The target was a ThiS family protein from Planctomycetaceae, and the binder was a nanobody. The site was a largely hydrophobic patch of β-strands, bordered by loops and the target's C-terminal tail.

Target sequence: MKIKVEYTAQVKKAAGTGAEEYDVSPGSTLQDLVKQVAESHSTALKPLLFPDSEALHPSILLFVSNEQVLWEEPLTLEPHQVVTILSPISGG

Starting nanobody: QVQLVESGGGLVQAGGSLRLSCAASGRTSSIVGMAWFRQAPGKEREFVAAVNIFGETYYADSVKGRFTISRDNAKNTVFLQMNSLKPEDTAVYYCAAAGPPNYEPFGDNYDYWGQGTQVTVSS

The predicted pose of the binder on its target:
Amino acid sequence: MKIKVEYTAQVKKAAGTGAEEYDVSPGSTLQDLVKQVAESHSTALKPLLFPDSEALHPSILLFVSNEQVLWEEPLTLEPHQVVTILSPISGG
Amino acid sequence: QVQLVESGGGLVQAGGSLRLSCAASGRTSSIVGMAWFRQAPGKEREFVAAVNIFGETYYADSVKGRFTISRDNAKNTVFLQMNSLKPEDTAVYYCAAAGPPNYEPFGDNYDYWGQGTQVTVSS
Repeated sequence: MKIKVEYTAQVKKAAGTGAEEYDVSPGSTLQDLVKQVAESHSTALKPLLFPDSEALHPSILLFVSNEQVLWEEPLTLEPHQVVTILSPISGG
Repeated sequence: QVQLVESGGGLVQAGGSLRLSCAASGRTSSIVGMAWFRQAPGKEREFVAAVNIFGETYYADSVKGRFTISRDNAKNTVFLQMNSLKPEDTAVYYCAAAGPPNYEPFGDNYDYWGQGTQVTVSS
């Protein structure tokens, strides 16, 4: 299934684009997708999202179809959802 | 599905102060940024101030040092404290709000708009 990922501010700069699509297997979670995003951009974006390798940086907020979701709560993705990764504009 | 209601406008003498409020209702959990704009007669609507979900604030150069934007996230309310008011601050002031990804300041790409509140500054 295809999931659109949108990037803002520092995340957008690190990704090199404002949005891209990811192909994920049915049953994939938001957490699986964010890890896949980090690996696809391992030079600039991965250190911003996962500075300590295990936990999402607490300054990063996640939205699925315009509703905020918590990194710690597993969420199974559904077709046509839009995932938005927000960071502070000024950088942290 | 977000409604914005402004209040606090009125008539004030130059040098005075006013505090505008904007209360958001509806699907407010989708709001990532809120802003104030203003429109004077015969002029285009212009950006005044914004605050985002991270608490970062932005101001037009014409209001820096005189106006302060703040947000009460518990009540989904944004405020504009306007000090040292001048006749050129006379305008209709509009509250605006954005959902993701549109939380960057400056511009008219906010998703939701209030009806406006009149501010009149007399000399």

All structures and outcomes here were computed, and none was measured in an assay. Numbering is sequential along each chain and follows no antibody scheme.

In the starting model, binder Val32 in CDR1, Ile53 and Phe54 in CDR2, and Pro100 and Tyr103 in CDR3 covered the strand residues Thr8, Leu61, Phe63, Thr84 and Leu86 of the target. Binder Glu56 hydrogen-bonded to the tail at Ile89 and Ser90, while binder Arg27 formed a salt bridge with target Glu67.

The first round, S30D+Y58V+P100K, was predicted to bind far more loosely than the starting design, which remained the current lead. Binder Ser30 had rested on target Asn66, Tyr58 on target Ile89, and Pro100 on target Phe63, Asn66 and Thr84. The variant could not be placed reliably. A lysine may have suited the proline's partly apolar seat poorly, but no single substitution could be blamed.

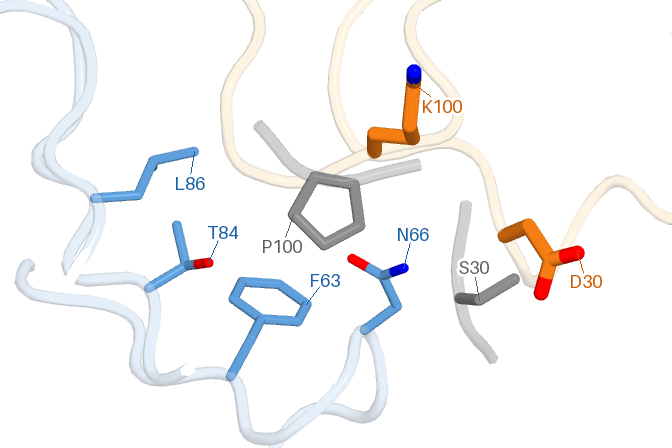
P100K and S30D near target Phe63, Asn66 and Thr84, with old side chains in gray, new ones in orange and target residues in blue. In every panel, a dashed line is a polar contact in that particular model; the text goes by what most predictions agree on, which may be fewer bonds.

Under G33I+G99L+Y103F, the modelled interface became stronger, and this became the current lead. Binder Phe103 kept the tyrosine's packing against target Thr8, Leu86 and Ile89 while giving up its hydrogen bonds to Thr8 and the Ser87 backbone. Binder positions 33 and 99 had no consistent target contact before or after. Nearby, target Asn66 gained a backbone hydrogen bond from binder Ser30 and lost touch with binder Pro100. Replacing glycines may have steadied the loops, though the gain belonged to the set as a whole.

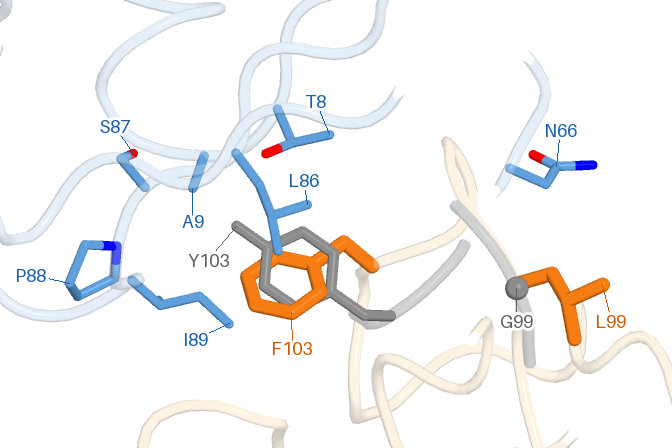
Y103F and G99L with target Thr8, Asn66, Leu86 and Ile89.

With Y58F+F103I+E104D, predicted binding held about steady, and the lead was unchanged. Binder Phe58 settled against target Ile89, which the tyrosine had by then only grazed. Binder Ile103 kept target Thr8 and Ile89 but lost Leu86, and neither acid at 104 made a lasting contact. A gain and a loss may have cancelled.

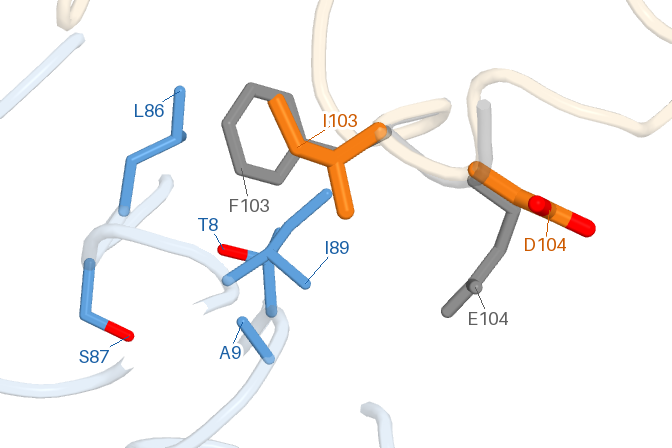
F103I and E104D beside target Thr8, Leu86 and Ile89.

There was reason to expect that F54D made binding much weaker, and it was dropped. The binder's ring had lain across target Leu61, Leu86, Ser87 and Pro88, whereas the aspartate variant had no dependable binding geometry. A carboxylate there would presumably shed water with little in return, besides covering less surface.

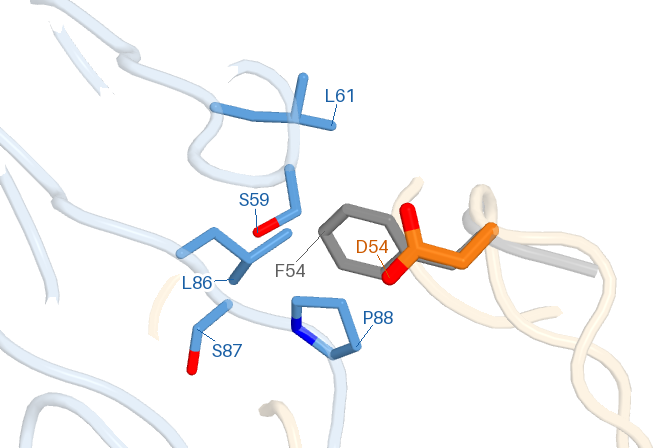
F54D laid onto the earlier design's pose, near target Leu61, Leu86 and Pro88.

Next came E56Y, for which computed affinity worsened greatly, so the lead stood. Binder Glu56 had packed against target Pro88 and Ile89 and hydrogen-bonded to the backbone of Ile89 and Ser90 and to the Ser90 side chain. No convincing complex emerged with tyrosine. A carboxylate can accept hydrogen bonds from several neighbouring donors, an arrangement a bulky phenol probably could not reproduce.

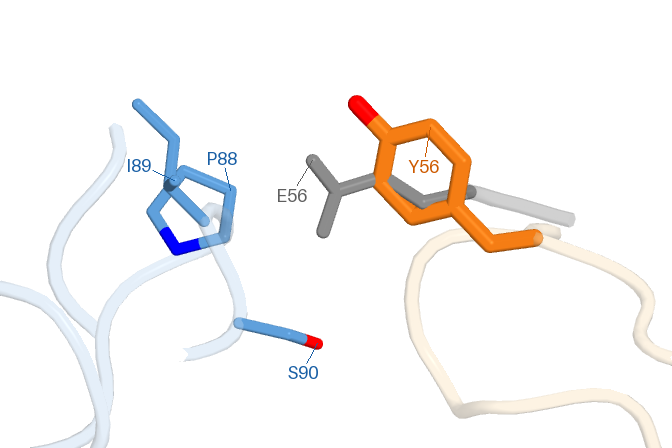
E56Y beside target Pro88, Ile89 and Ser90.

I53K+E56S+F103L came out as probably far looser than the current lead and was set aside. It altered the binder's contact with target Leu61, its hold on the tail and its packing over target Thr8, Leu86 and Ile89 all at once. With the resulting pose uncertain, those effects could not be separated.

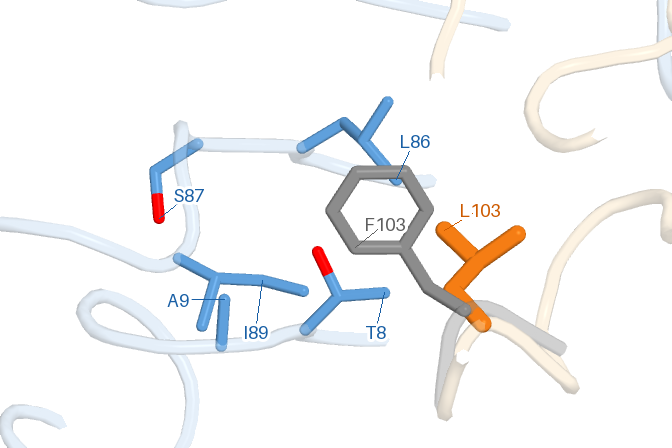
F103L laid onto the earlier design's pose, with target Thr8, Leu86 and Ile89.

Under P101K, the predicted interface grew stronger, and the substitution was carried forward. The proline had simply packed against target Glu6. The lysine kept that contact and added a salt bridge, and binder Pro100 regained target Asn66. The new charge also lay close to target Lys4, but the favourable changes apparently outweighed any repulsion.

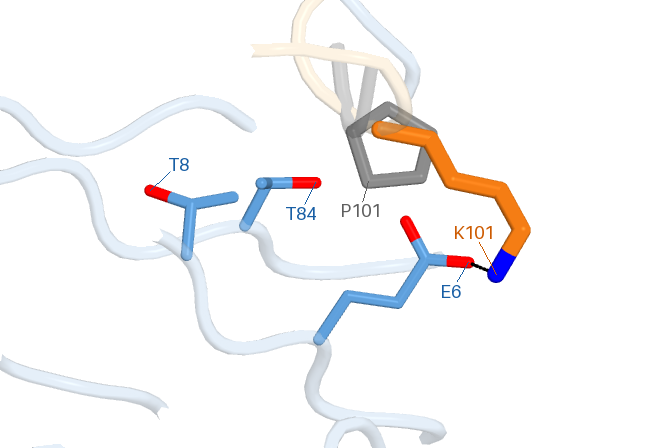
P101K near target Glu6, Thr8 and Thr84.

With L99T, modelled binding deteriorated, and leucine stayed. Both side chains only brushed target Asn66, and the one other change was that binder Lys101 no longer sat near target Lys4. The contacts did not explain the loss.

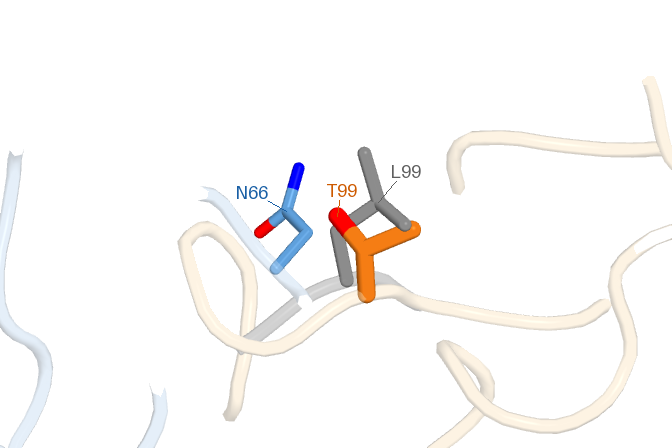
L99T next to target Asn66.

F103L, now on its own, was expected to make binding much weaker and was not kept. Leucine still reached target Leu86 and Ile89 but lost Thr8. Binder Pro105 also came off target Ile89, and binder Lys101 moved away from target Lys4. Hydrophobicity alone seemed insufficient here, perhaps because a flat ring spanned strand and tail better.

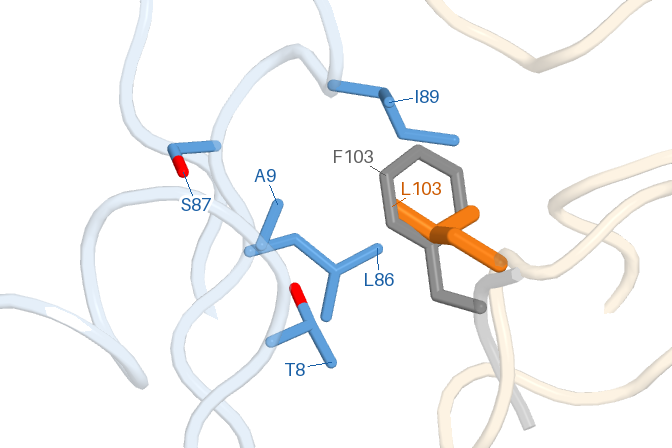
F103L among target Thr8, Leu86 and Ile89.

The following round tried F54T, and predicted affinity fell sharply, leaving the lead as it was. Threonine retained target Leu61 but not Leu86, Ser87 or Pro88. The disturbance spread: binder Val32 lost target Leu86, and binder Glu56 lost its packing on Pro88 and its bond to the Ile89 backbone. New contacts to target Pro88 from binder Tyr58 and Phe103 did not compensate. Since threonine is neutral, losing the large apolar ring appeared costly even without aspartate's charge.

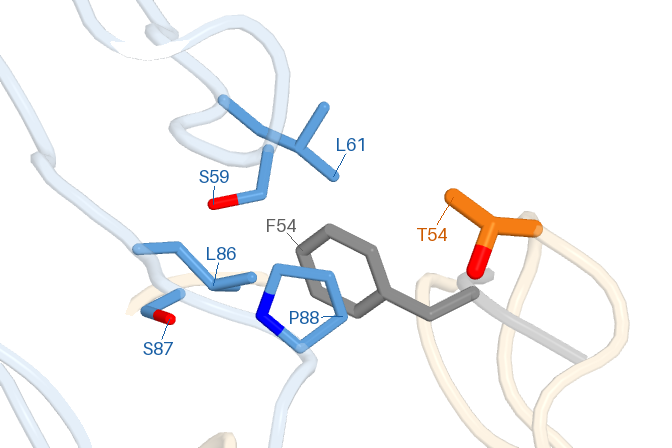
F54T with target Leu61, Leu86, Ser87 and Pro88.

Y58I+K101P+F103Y was predicted to be looser than the current lead and was discarded. Binder Ile58 skimmed target Ile89 as the tyrosine had. Restoring Pro101 removed the salt bridge to target Glu6, and binder Pro100 lost target Asn66. Binder Tyr103 kept the ring's packing, added target Ala9 and hydrogen-bonded to the Ser87 backbone. Undoing P101K was a plausible cause, so the round said little about tyrosine itself.

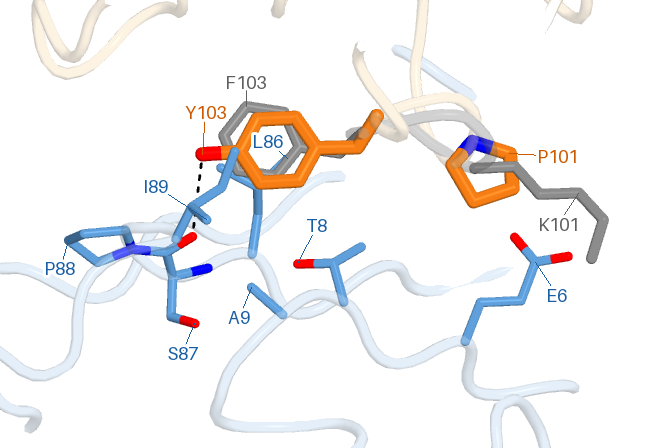
F103Y and K101P near target Glu6, Thr8, Ala9 and Ser87.

Under F103H, the computed interface became weaker, and phenylalanine was retained. Histidine packed against target Thr8 and Leu86 and found a hydrogen bond to the Ala9 backbone, but let go of Ile89. The smaller, more polar ring seemed to have traded away useful apolar contact with the tail.

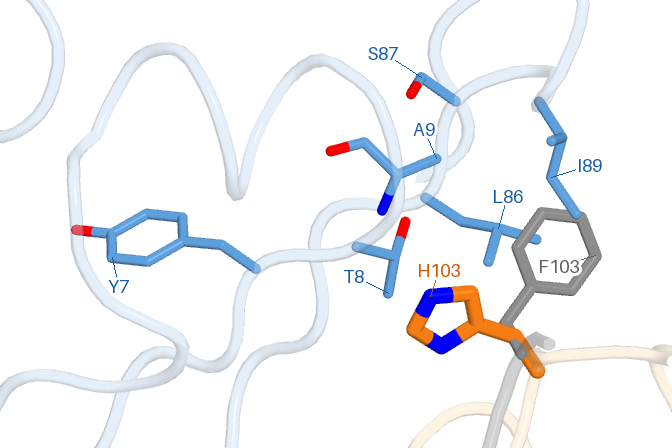
F103H beside target Thr8, Ala9, Leu86 and Ile89.

With S30K, predicted binding deteriorated severely, and the lead did not change. Binder Ser30 had sat against target Asn66, and the lysine variant gave no trustworthy placement. A long, charged side chain may not have fitted so close to that loop, even with target Glu67 nearby.

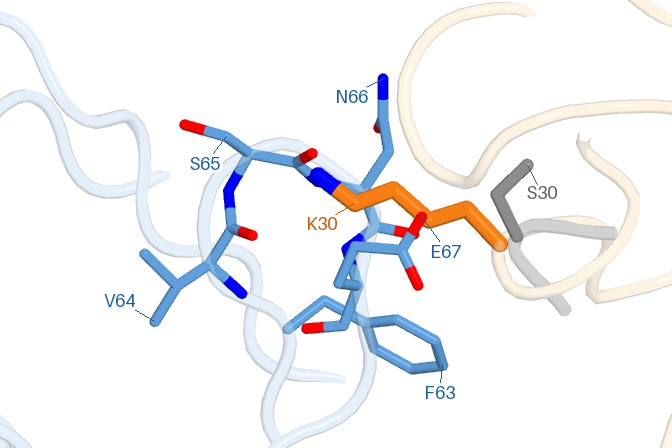
S30K laid onto the earlier design's pose, near target Phe63, Asn66 and Glu67.

There was reason to expect that F103I alone made binding weaker, so it was left behind. Isoleucine touched target Thr8, Leu86 and Ile89 just as phenylalanine had, and binder Ser30 gained a hydrogen bond to target Glu67. The contacts therefore did not account for the result, although a branched chain may fit the same partners less snugly than a ring.

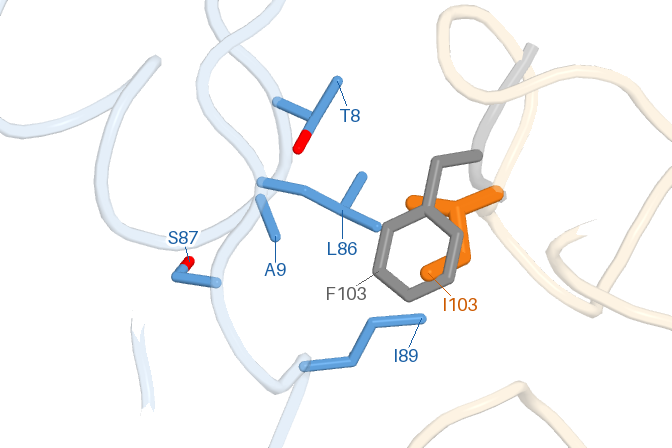
F103I with target Thr8, Leu86 and Ile89.

Then came P100T, and modelled affinity worsened greatly, so proline stayed. It had nestled against target Phe63, Asn66 and Thr84, whereas the threonine variant could not be positioned with confidence. Proline offers both a compact apolar ring and a constrained backbone, and either could have mattered.

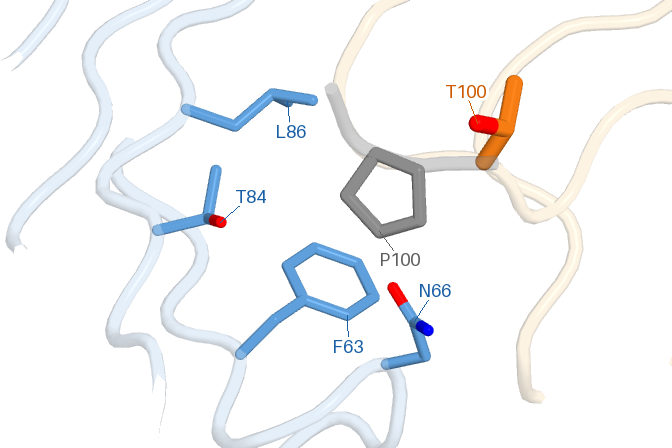
P100T near target Phe63, Asn66 and Thr84.

Y58F by itself was predicted to be tighter than the current lead and replaced it. Removing the hydroxyl turned a glancing contact with target Ile89 into proper packing, presumably because the plain ring sat more comfortably against an aliphatic side chain. This supported the idea that Y58F and F103I had offset each other earlier, though on a different lead and alongside E104D.

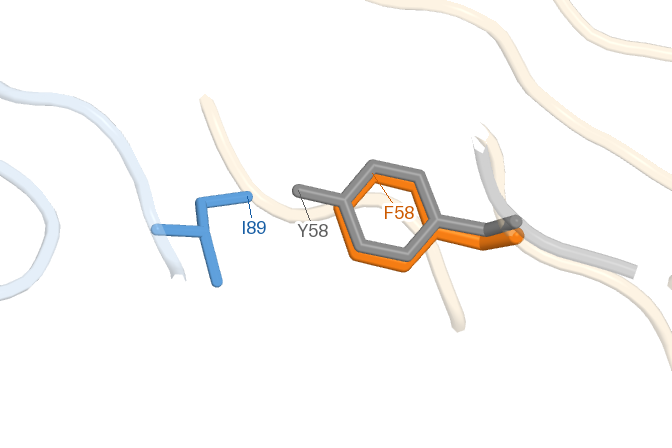
Y58F beside target Ile89.

Under N109D, the modelled interface became neither noticeably stronger nor weaker, and asparagine was kept. Neither residue at this CDR3 position engaged the target consistently, which probably explained the indifference to the added charge.

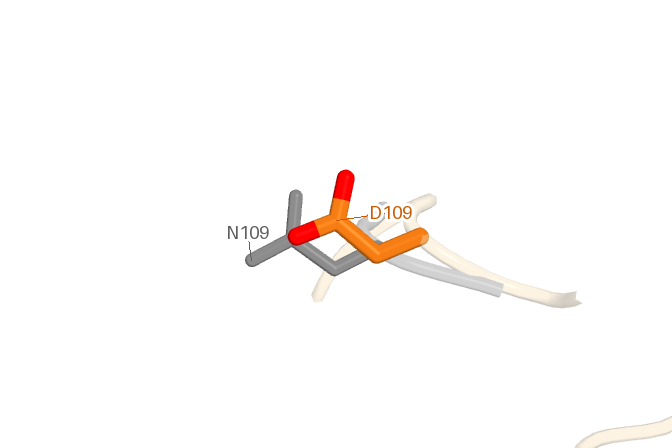
N109D, with no target residue close enough to be drawn.

With F54S, computed binding deteriorated steeply, and the lead stood. The ring over target Leu61, Leu86, Ser87 and Pro88 was gone, and no reliable pose remained. Like aspartate and threonine, serine was probably too small and polar to cover that patch.

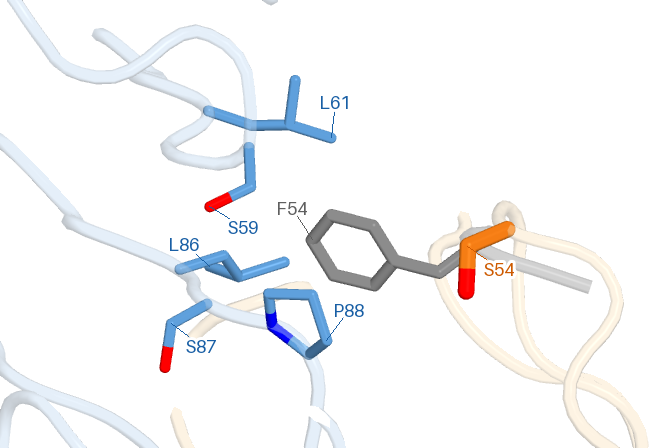
F54S laid onto the earlier design's pose, with target Leu61, Leu86 and Pro88.

The best design overall carried G33I+Y58F+G99L+P101K+Y103F. It was predicted to bind far better than the start, with a confidently modelled interface.

Final nanobody: QVQLVESGGGLVQAGGSLRLSCAASGRTSSIVIMAWFRQAPGKEREFVAAVNIFGETFYADSVKGRFTISRDNAKNTVFLQMNSLKPEDTAVYYCAAALPKNFEPFGDNYDYWGQGTQVTVSS

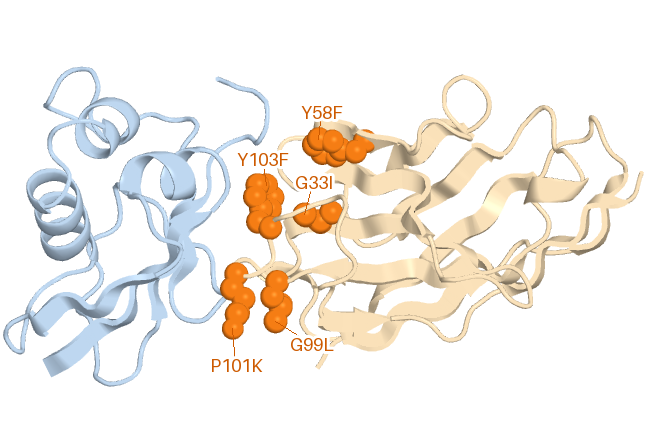
The whole final complex, with the target in pale blue, the binder in pale orange and the side chains that differ from the start as orange spheres.

Taken together, the predictions favoured a binder that covered the target's strands with apolar side chains while holding its tail. Phenylalanine suited binder position 54 over target Leu61, Leu86 and Pro88, position 103 across target Thr8, Ala9, Leu86 and Ile89, and position 58 against Ile89. They also favoured glutamate at 56 for hydrogen bonds to the tail, proline at 100 against target Phe63, and the small serine at 30 beside target Asn66. Binder Arg27, Val32 and Ile53 kept their contacts but were never tested alone.

Lysine was preferred to proline at binder position 101, although its salt bridge to target Glu6 was not among the final model's contacts, leaving that explanation tentative. Leucine was preferred to threonine at 99 and ended up against target Asn66, while the contribution of binder Ile33 was never isolated. The changes to avoid, by these predictions, were small polar residues at 54, aliphatic side chains or histidine at 103, tyrosine at 56, lysine at 30 and the loss of proline at 100.